# Variants of a minibinder against L-threonylcarbamoyladenylate synthase

The target is L-threonylcarbamoyladenylate synthase from Actinomycetota, or possibly one domain of it.

Target sequence: METINLSKNQEKAIQRSAETLLSGGIVIFPTDTVYGIGALPTFPSAIKQIFKLKNRPTSMPLPLLLSEAKQISSVSSYRSQTMDQLTEMFWPGPLTLIVPDVMPAISKSLNGQETIAVRCPNHDFVRELVTRTGPVATTSANLHGQPTALTLAEIVKSFEAVELGIDDGECDHGTASTILDLAKPYPEILRKGPISAIQISQILEKQNSG

Starting binder sequence: MEIRGRYIVIIIAMRDEDGRAYFQVFLYDKERGVLAASPLVEESPLYRVYAEEASEEEFRRAGERVADEYERRYLN

Folding the sequences together gives this model.
Amino acid sequence: METINLSKNQEKAIQRSAETLLSGGIVIFPTDTVYGIGALPTFPSAIKQIFKLKNRPTSMPLPLLLSEAKQISSVSSYRSQTMDQLTEMFWPGPLTLIVPDVMPAISKSLNGQETIAVRCPNHDFVRELVTRTGPVATTSANLHGQPTALTLAEIVKSFEAVELGIDDGECDHGTASTILDLAKPYPEILRKGPISAIQISQILEKQNSG
Amino acid sequence: MEIRGRYIVIIIAMRDEDGRAYFQVFLYDKERGVLAASPLVEESPLYRVYAEEASEEEFRRAGERVADEYERRYLN
């Protein structure tokens, strides 16, 4: 695995990661929570390789990282004022939205997923990278069912076949995002997190008070 | 849904500790421009409607319970 130190050469790390992803490759990189392993959902073979490398069941959803709410339209045709207001208020930040109406090519690449989990993380490297590449399908850089390693050096031992890794030291941070499912008759909180039901309800009342 | 000509009913689905689906009922107080009794609602099962019992009538009843507690505590 080629490794690039993020703090020593940020532009090289972003550029090499973008080039690798846009070529249909896989990258291990730091996020606002843990090290992630990612590929573009427009490359089905790269997505398959992530599932193989992780021993991840193909039935498990693969979420997408975004740089901004506009990128949702590249992976889903879903439109709602509720979604627009939630992303305006809480993105970048610790809110994950599940949306329906996944684009057919994206759904096929992601093992037939009919909904997609999307998040715009508050993380400069990730947002800059995803701005250049479009949405990145990402999961934790660990074997399925095993704990996440804190350093790239530990991660490399499980993922030697991955060509590029971005090193930002120890990654042991972040509260898991609130997960809000918009693909239901009523919005559903699937996972409690830093964005509370009260905060979400305040956005929802604005839709009802029109 | 509106109750007492004052409150807008807001519904968010959730799961309890046993994985049972329910609807959390919130009220928006149009006269004060705030959510009614938010901490009490979020912490108390008295304001939940479990999915197997869900109906417009049950949402309205839960909303009436929120309104009663809110008015008792904050408006007298």

Every judgment about binding here is computed from predicted structures, and neither structures nor outcomes are measured.

## Ile11Val

Our calculations indicate that Ile11Val is neutral toward complex formation. Ile11, on the binder's first strand, rests against Tyr186 in a target loop, and valine keeps that contact. Both side chains are hydrophobic and β-branched, which suits a strand, and the extra carbon of isoleucine seems to add little. The starting design remains the parent, meaning the best design so far, on which the next variant is built.

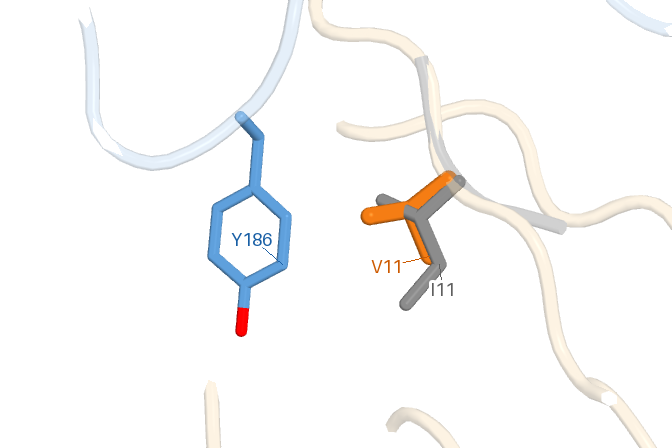
Ile11Val beside target Tyr186, with the old side chain in gray, the new one in orange and the target in blue. Each close-up shows one of several predicted models, with close polar atoms joined by dashes; the description keeps to bonds found in a majority of the models.

## Phe26Arg

The Phe26Arg variant is predicted to bind far less avidly than the parent. Phe26, on the binder's second strand, lies against Ala197 and Ser201 of a target helix. With arginine the binder cannot be placed reliably, so there are no new contacts to read. A flexible, charged side chain is probably a poor substitute for a flat ring over these small, uncharged residues. Phe26 stays.

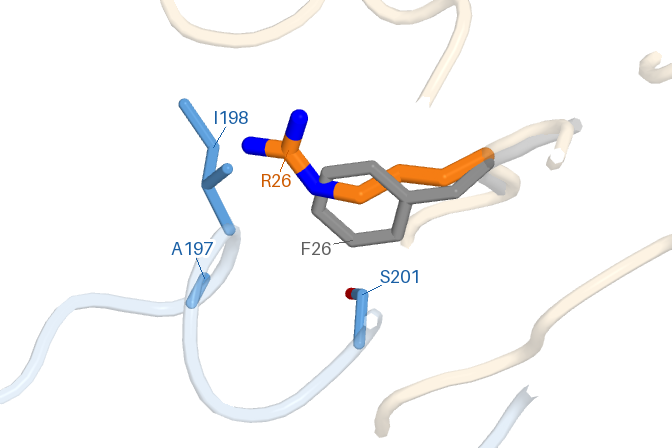
Phe26Arg with target Ala197, Ile198 and Ser201.

## Ile8Asn and Ala13Lys

The computed effect of Ile8Asn with Ala13Lys on binding is positive. Both lie on the binder's first strand. Ile8 contacts target Asn208 and Ser209, whereas Asn8 only grazes target Glu205 and Asn208. Lys13, like alanine before it, sits against target Glu188 and forms backbone hydrogen bonds with target Pro187 and Ile189, as in strand pairing.

A positive charge near Glu188 may help, although no salt bridge from Lys13 appears here, and neither change can be credited alone. Both pass into the new parent.

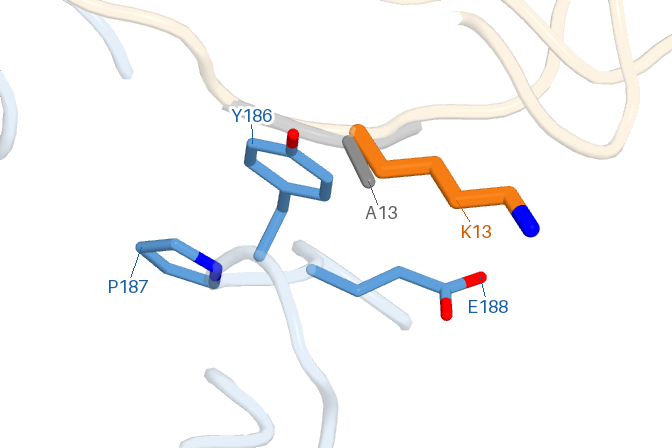
Ala13Lys with target Tyr186, Pro187 and Glu188.

## Met14Tyr

The binder bearing Met14Tyr is expected to engage the target much less tightly than the parent does. Met14, on the first strand, touches target Ile189 and Ala197, spanning strand and helix. Tyrosine keeps Ile189 but trades Ala197 for Lys192 in a target loop, while binder Ile12 loses target Ile200 and Ser201.

The rigid ring may pry this part of the binder away from the helix. A new salt bridge from binder Lys13 to target Glu188 does not compensate, nor does binder Leu35 reaching target Ile198 and Ser201. Met14 is retained.

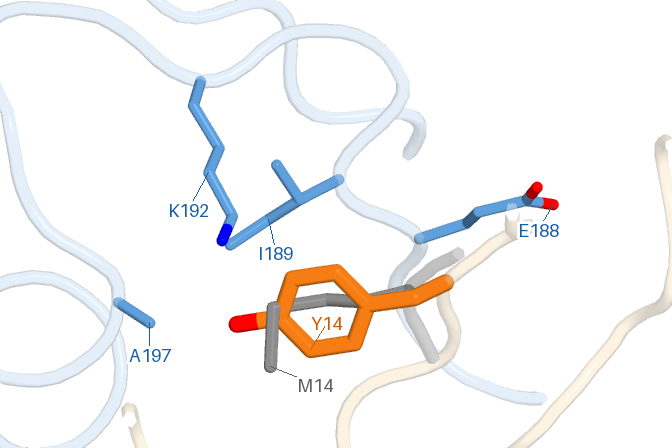
Met14Tyr with target Glu188, Ile189, Lys192 and Ala197.

## Phe26Leu

Predicted binding after Phe26Leu is reduced. In the current parent, the ring covers target Ala197, Ile198 and Ser201, whereas leucine only brushes the latter two. Hydrophobicity alone is apparently not enough, and the side chain also needs the reach and breadth to meet the helix. The parent keeps phenylalanine.

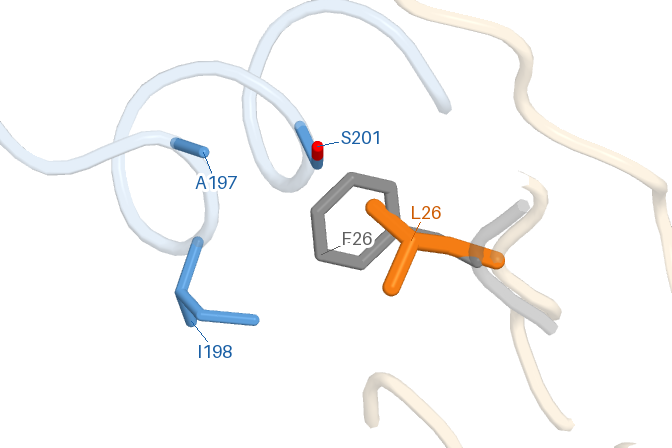
Phe26Leu with target Ala197, Ile198 and Ser201.

## Lys13Phe

For Lys13Phe, the computed call is far worse. The parent's Lys13 bonds through its backbone to target Pro187 and Ile189 and lies against Glu188, but the variant yields no trustworthy arrangement of the complex. One plausible reading is that a bulky, uncharged ring is a poor neighbor for the glutamate and disturbs the strand pairing. The change is dropped.

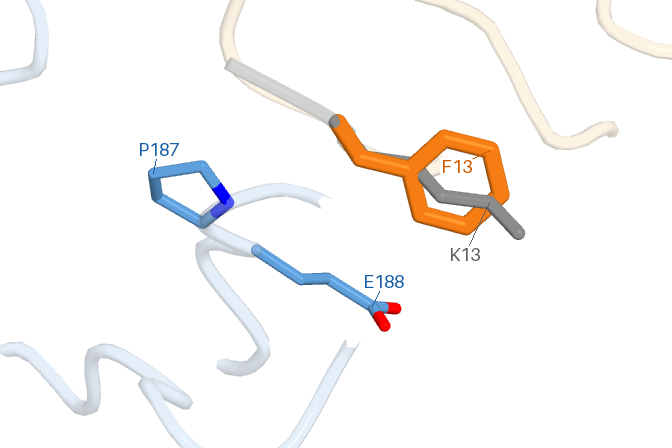
Lys13Phe with target Pro187 and Glu188.

## Glu42His

The calculations indicate that Glu42His neither favors nor disfavors complex formation. Glu42, in the binder's first helix, touches target Ile198. Histidine makes no consistent contact, but binder Pro39 now meets Ile198. Either the glutamate contact is worth little or proline makes up for it. The parent is unchanged.

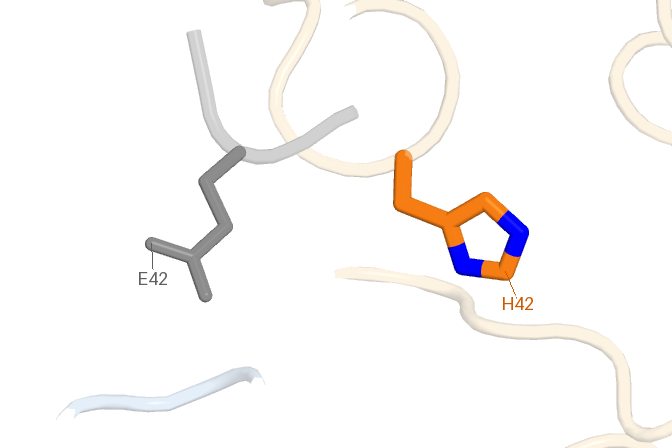
Glu42His, with the old binder laid onto the new pose and no target residue close enough to be drawn.

## Phe26Ile

According to the prediction, the Phe26Ile variant should bind less avidly than the parent. Isoleucine keeps the contact with target Ser201 but gives up Ala197 and Ile198. Although it is well suited to a strand, it covers less of the target helix than the ring does, which supports the inference drawn from leucine. Phe26 stays.

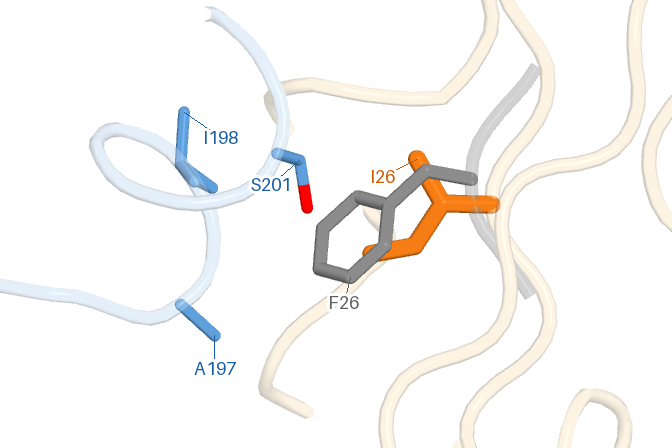
Phe26Ile with target Ala197, Ile198 and Ser201.

## Ser38Pro

The predicted effect of Ser38Pro on binding is positive. In the parent, Ser38 of the first helix has no lasting contact with the target, whereas proline settles against target Ile198. Its nonpolar ring probably suits isoleucine better than a hydroxyl does, and it may also stiffen the local backbone.

Elsewhere, binder Leu35 gains target Ser201, binder Ile12 loses it, and binder Phe26 loses target Ala197. Pro38 is carried forward in the new parent.

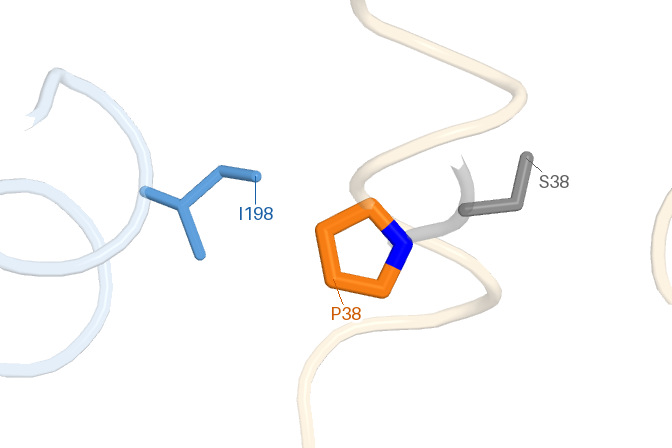
Ser38Pro with target Ile198.

## Asn8Lys and Phe23Met

The binder bearing Asn8Lys and Phe23Met is modelled as engaging the target less tightly than the parent does. Asn8 scarcely reaches target Glu205, while Lys8 hydrogen-bonds to its backbone and touches target Asn208. On the binder's second strand, Met23 contacts target Tyr186 as Phe23 does. Binder Ile12 and Phe26 also regain target Ser201 and Ala197, respectively.

These gains do not explain the decline. Losing an aromatic partner for Tyr186 might, but the changes are not tested separately. Neither is kept.

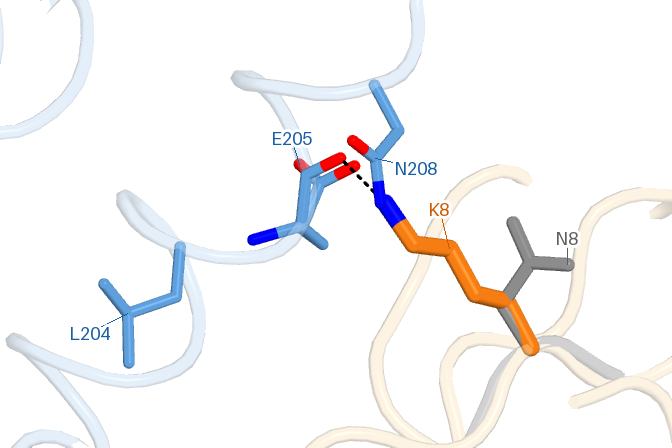
Asn8Lys with target Leu204, Glu205 and Asn208.

## Lys13His

Predicted binding after Lys13His is sharply reduced. Histidine preserves the backbone bonds to target Pro187 and Ile189, stays against Glu188 and even hydrogen-bonds to it. Along the target helix, binder Ile12 gains Ala197 and Ser201, binder Phe26 gains Ala197, and binder Pro38 loses Ile198.

The contacts alone hardly account for so large a drop. Histidine is mostly uncharged at neutral pH and less flexible than lysine, so it may complement the glutamate less well. Lys13 is retained.

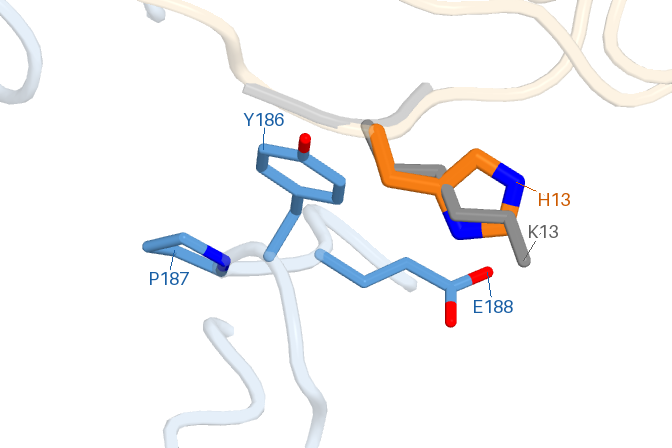
Lys13His with target Tyr186, Pro187 and Glu188.

## Met14Gln and Gln24Ala

For Met14Gln with Gln24Ala, the computed call is worse. In this parent Met14 leans on target Ala197, while glutamine touches target Ile189 instead. Binder position 24, on the second strand, has no stable target contact in either form. Binder Ile12 picks up target Ser201, and binder Phe26 picks up target Ala197.

A polar amide may fit the nonpolar surroundings of position 14 poorly, though an effect of Ala24 on the binder's own fold cannot be excluded. Both changes are set aside.

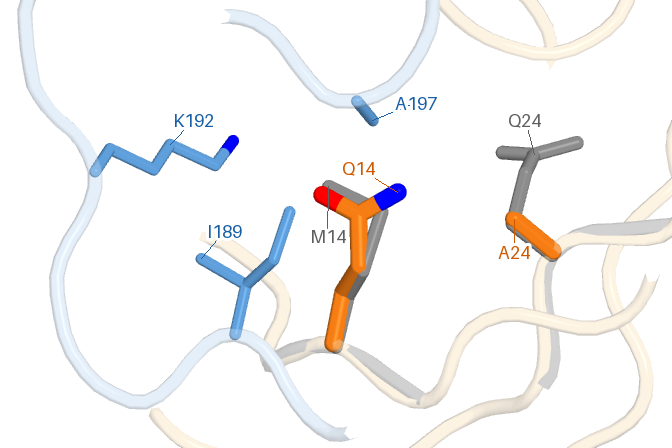
Met14Gln and Gln24Ala with target Ile189, Lys192 and Ala197.

## Ile11Phe and Pro38Leu

Our calculations indicate that Ile11Phe with Pro38Leu disfavors complex formation. Phe11 still meets target Tyr186, but Leu38 does not hold proline's contact with target Ile198. The salt bridge from binder Arg15 to target Glu188 disappears. Binder Ile10 and Leu35 lose target Ser201 as Ile12 gains it, and binder Phe26 gains target Ala197.

The larger ring, the missing proline or both could be shifting how the binder sits. The parent keeps Ile11 and Pro38.

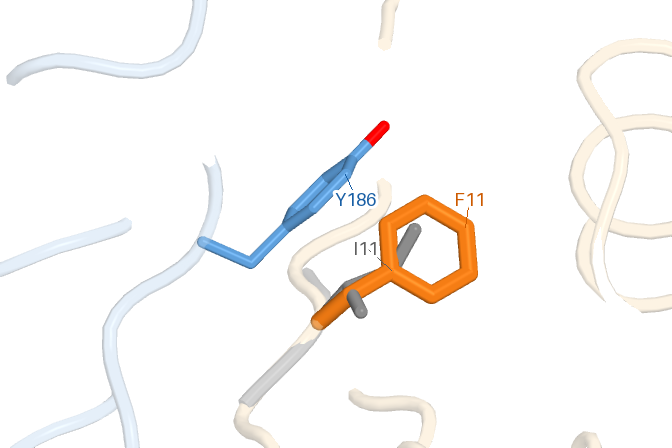
Ile11Phe with target Tyr186.

## Phe59Asn

The Phe59Asn variant is expected to bind about as well as the parent. Phe59, in the binder's second helix, lies against target Tyr186, and asparagine keeps the contact while adding a hydrogen bond. Binder Tyr28 gains a hydrogen bond to target Ser201, and binder Ile12 and Phe26 gain target Ser201 and Ala197, respectively.

Against this, binder Arg15 loses its salt bridge and binder Leu35 leaves target Ser201 and Gln202. Gains and losses may roughly cancel, and the parent stands.

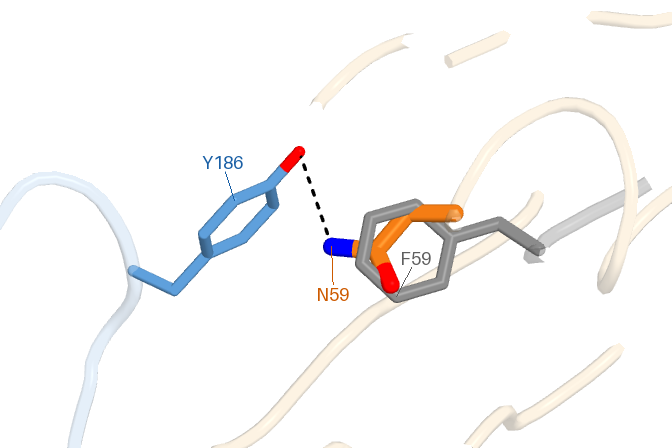
Phe59Asn with target Tyr186.

## Pro39Arg

The modelled effect of Pro39Arg on binding is positive. At this position in the binder's first helix, proline and arginine alike only skim target Ile198, so the contacts offer no explanation. Removing the second of two consecutive prolines might relax the helix, or the added charge might act at a distance. Arg39 joins the parent.

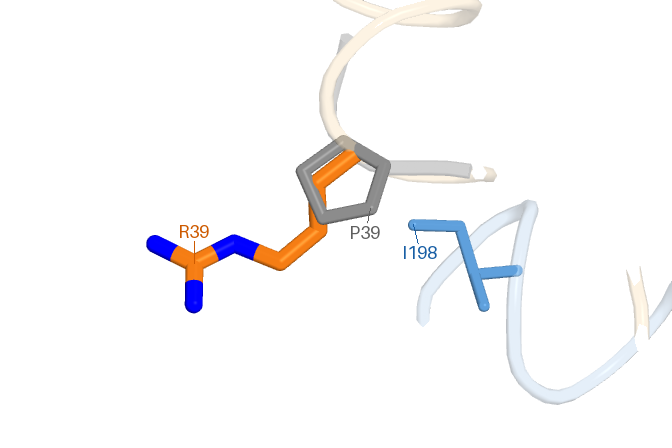
Pro39Arg with target Ile198.

## Leu35Val

The binder bearing Leu35Val is predicted to engage the target about as tightly as the parent does. Leu35, on the third strand, touches target Ser201 and Gln202, and the shorter valine reaches only Gln202. Contact with the serine from this position therefore seems dispensable. With no gain from the change, leucine stays.

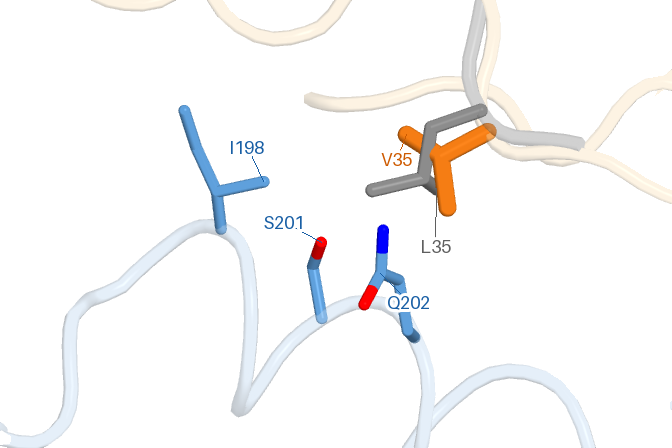
Leu35Val with target Ile198, Ser201 and Gln202.

## Lys13Leu and Glu42Gln

Computed binding after Lys13Leu with Glu42Gln is greatly reduced. Leu13 keeps the backbone bonds to target Pro187 and Ile189 and the contact with Glu188, and Gln42 still touches target Ile198. The visible loss is between binder Phe59 and target Tyr186.

Suspicion falls on removing the positive charge beside Glu188, since other replacements of Lys13 fare badly and position 42 tolerates histidine. This pair does not isolate the cause, however. Neither change is adopted.

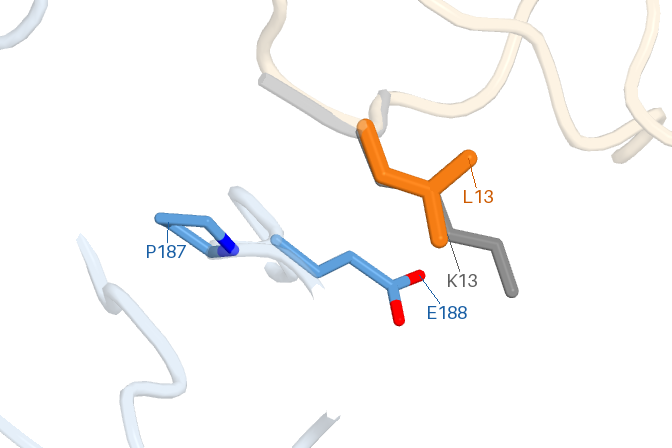
Lys13Leu with target Pro187 and Glu188.

## Ile11Leu and Glu43Lys

For Ile11Leu with Glu43Lys, the computed call is no appreciable difference. Leucine takes over isoleucine's contact with target Tyr186, and binder Ile12 gains target Ala197. Position 43, in the binder's first helix, makes no regular contact with either charge. As with valine, an aliphatic side chain appears sufficient at position 11, although offsetting effects of the two changes are possible. The parent is kept.

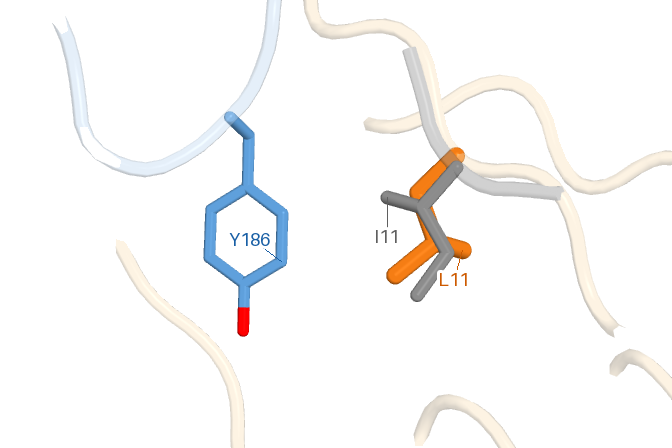
Ile11Leu with target Tyr186.

## The resulting design

The best design overall is the Pro39Arg variant, which also carries Ile8Asn, Ala13Lys and Ser38Pro. It is predicted to bind far better than the starting design, and its interface is modelled with confidence.

Final binder sequence: MEIRGRYNVIIIKMRDEDGRAYFQVFLYDKERGVLAAPRLVEESPLYRVYAEEASEEEFRRAGERVADEYERRYLN

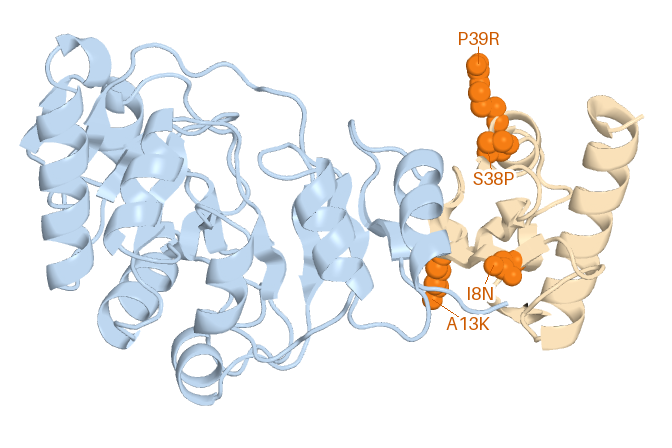
The whole final complex, with the target in pale blue, the binder in pale orange and the side chains that differ from the start as orange spheres.

## What this target wants from a binder

The predictions favor a binder whose first strand pairs, through the backbone of position 13, with target Pro187 and Ile189. They also favor long, positive side chains near target Glu188, where binder Lys13 lies alongside and Arg15 forms a salt bridge. Every variant that replaces Lys13, with phenylalanine, histidine or leucine (the last together with Glu42Gln), fares far worse, even when the backbone bonds survive.

Along the target helix, the favored surface is largely hydrophobic. Binder Ile10 lies against target Ser201, Leu204 and Glu205, and binder Ile12 against target Ile189 and Ile200, though neither is varied here. Flexible, nonpolar methionine does best at binder position 14, between target Ile189 and Ala197. Position 26 prefers the broad phenylalanine ring over target Ile198 and Ser201, and position 38 prefers proline beside Ile198. Arginine is favored over proline at position 39 for reasons that remain unclear.

Around target Tyr186 there is more latitude. Binder position 11 accepts several aliphatic residues and position 59 accepts asparagine, while phenylalanine remains the safer choice at position 23. Elsewhere, binder positions 35 and 42 also tolerate some change.

The predictions argue against rings or loss of charge at binder position 13, tyrosine and possibly glutamine at 14, and charged or smaller aliphatic residues at 26. They also caution against judging a variant by an added hydrogen bond or salt bridge, since several variants gain one and still have weaker predicted binding.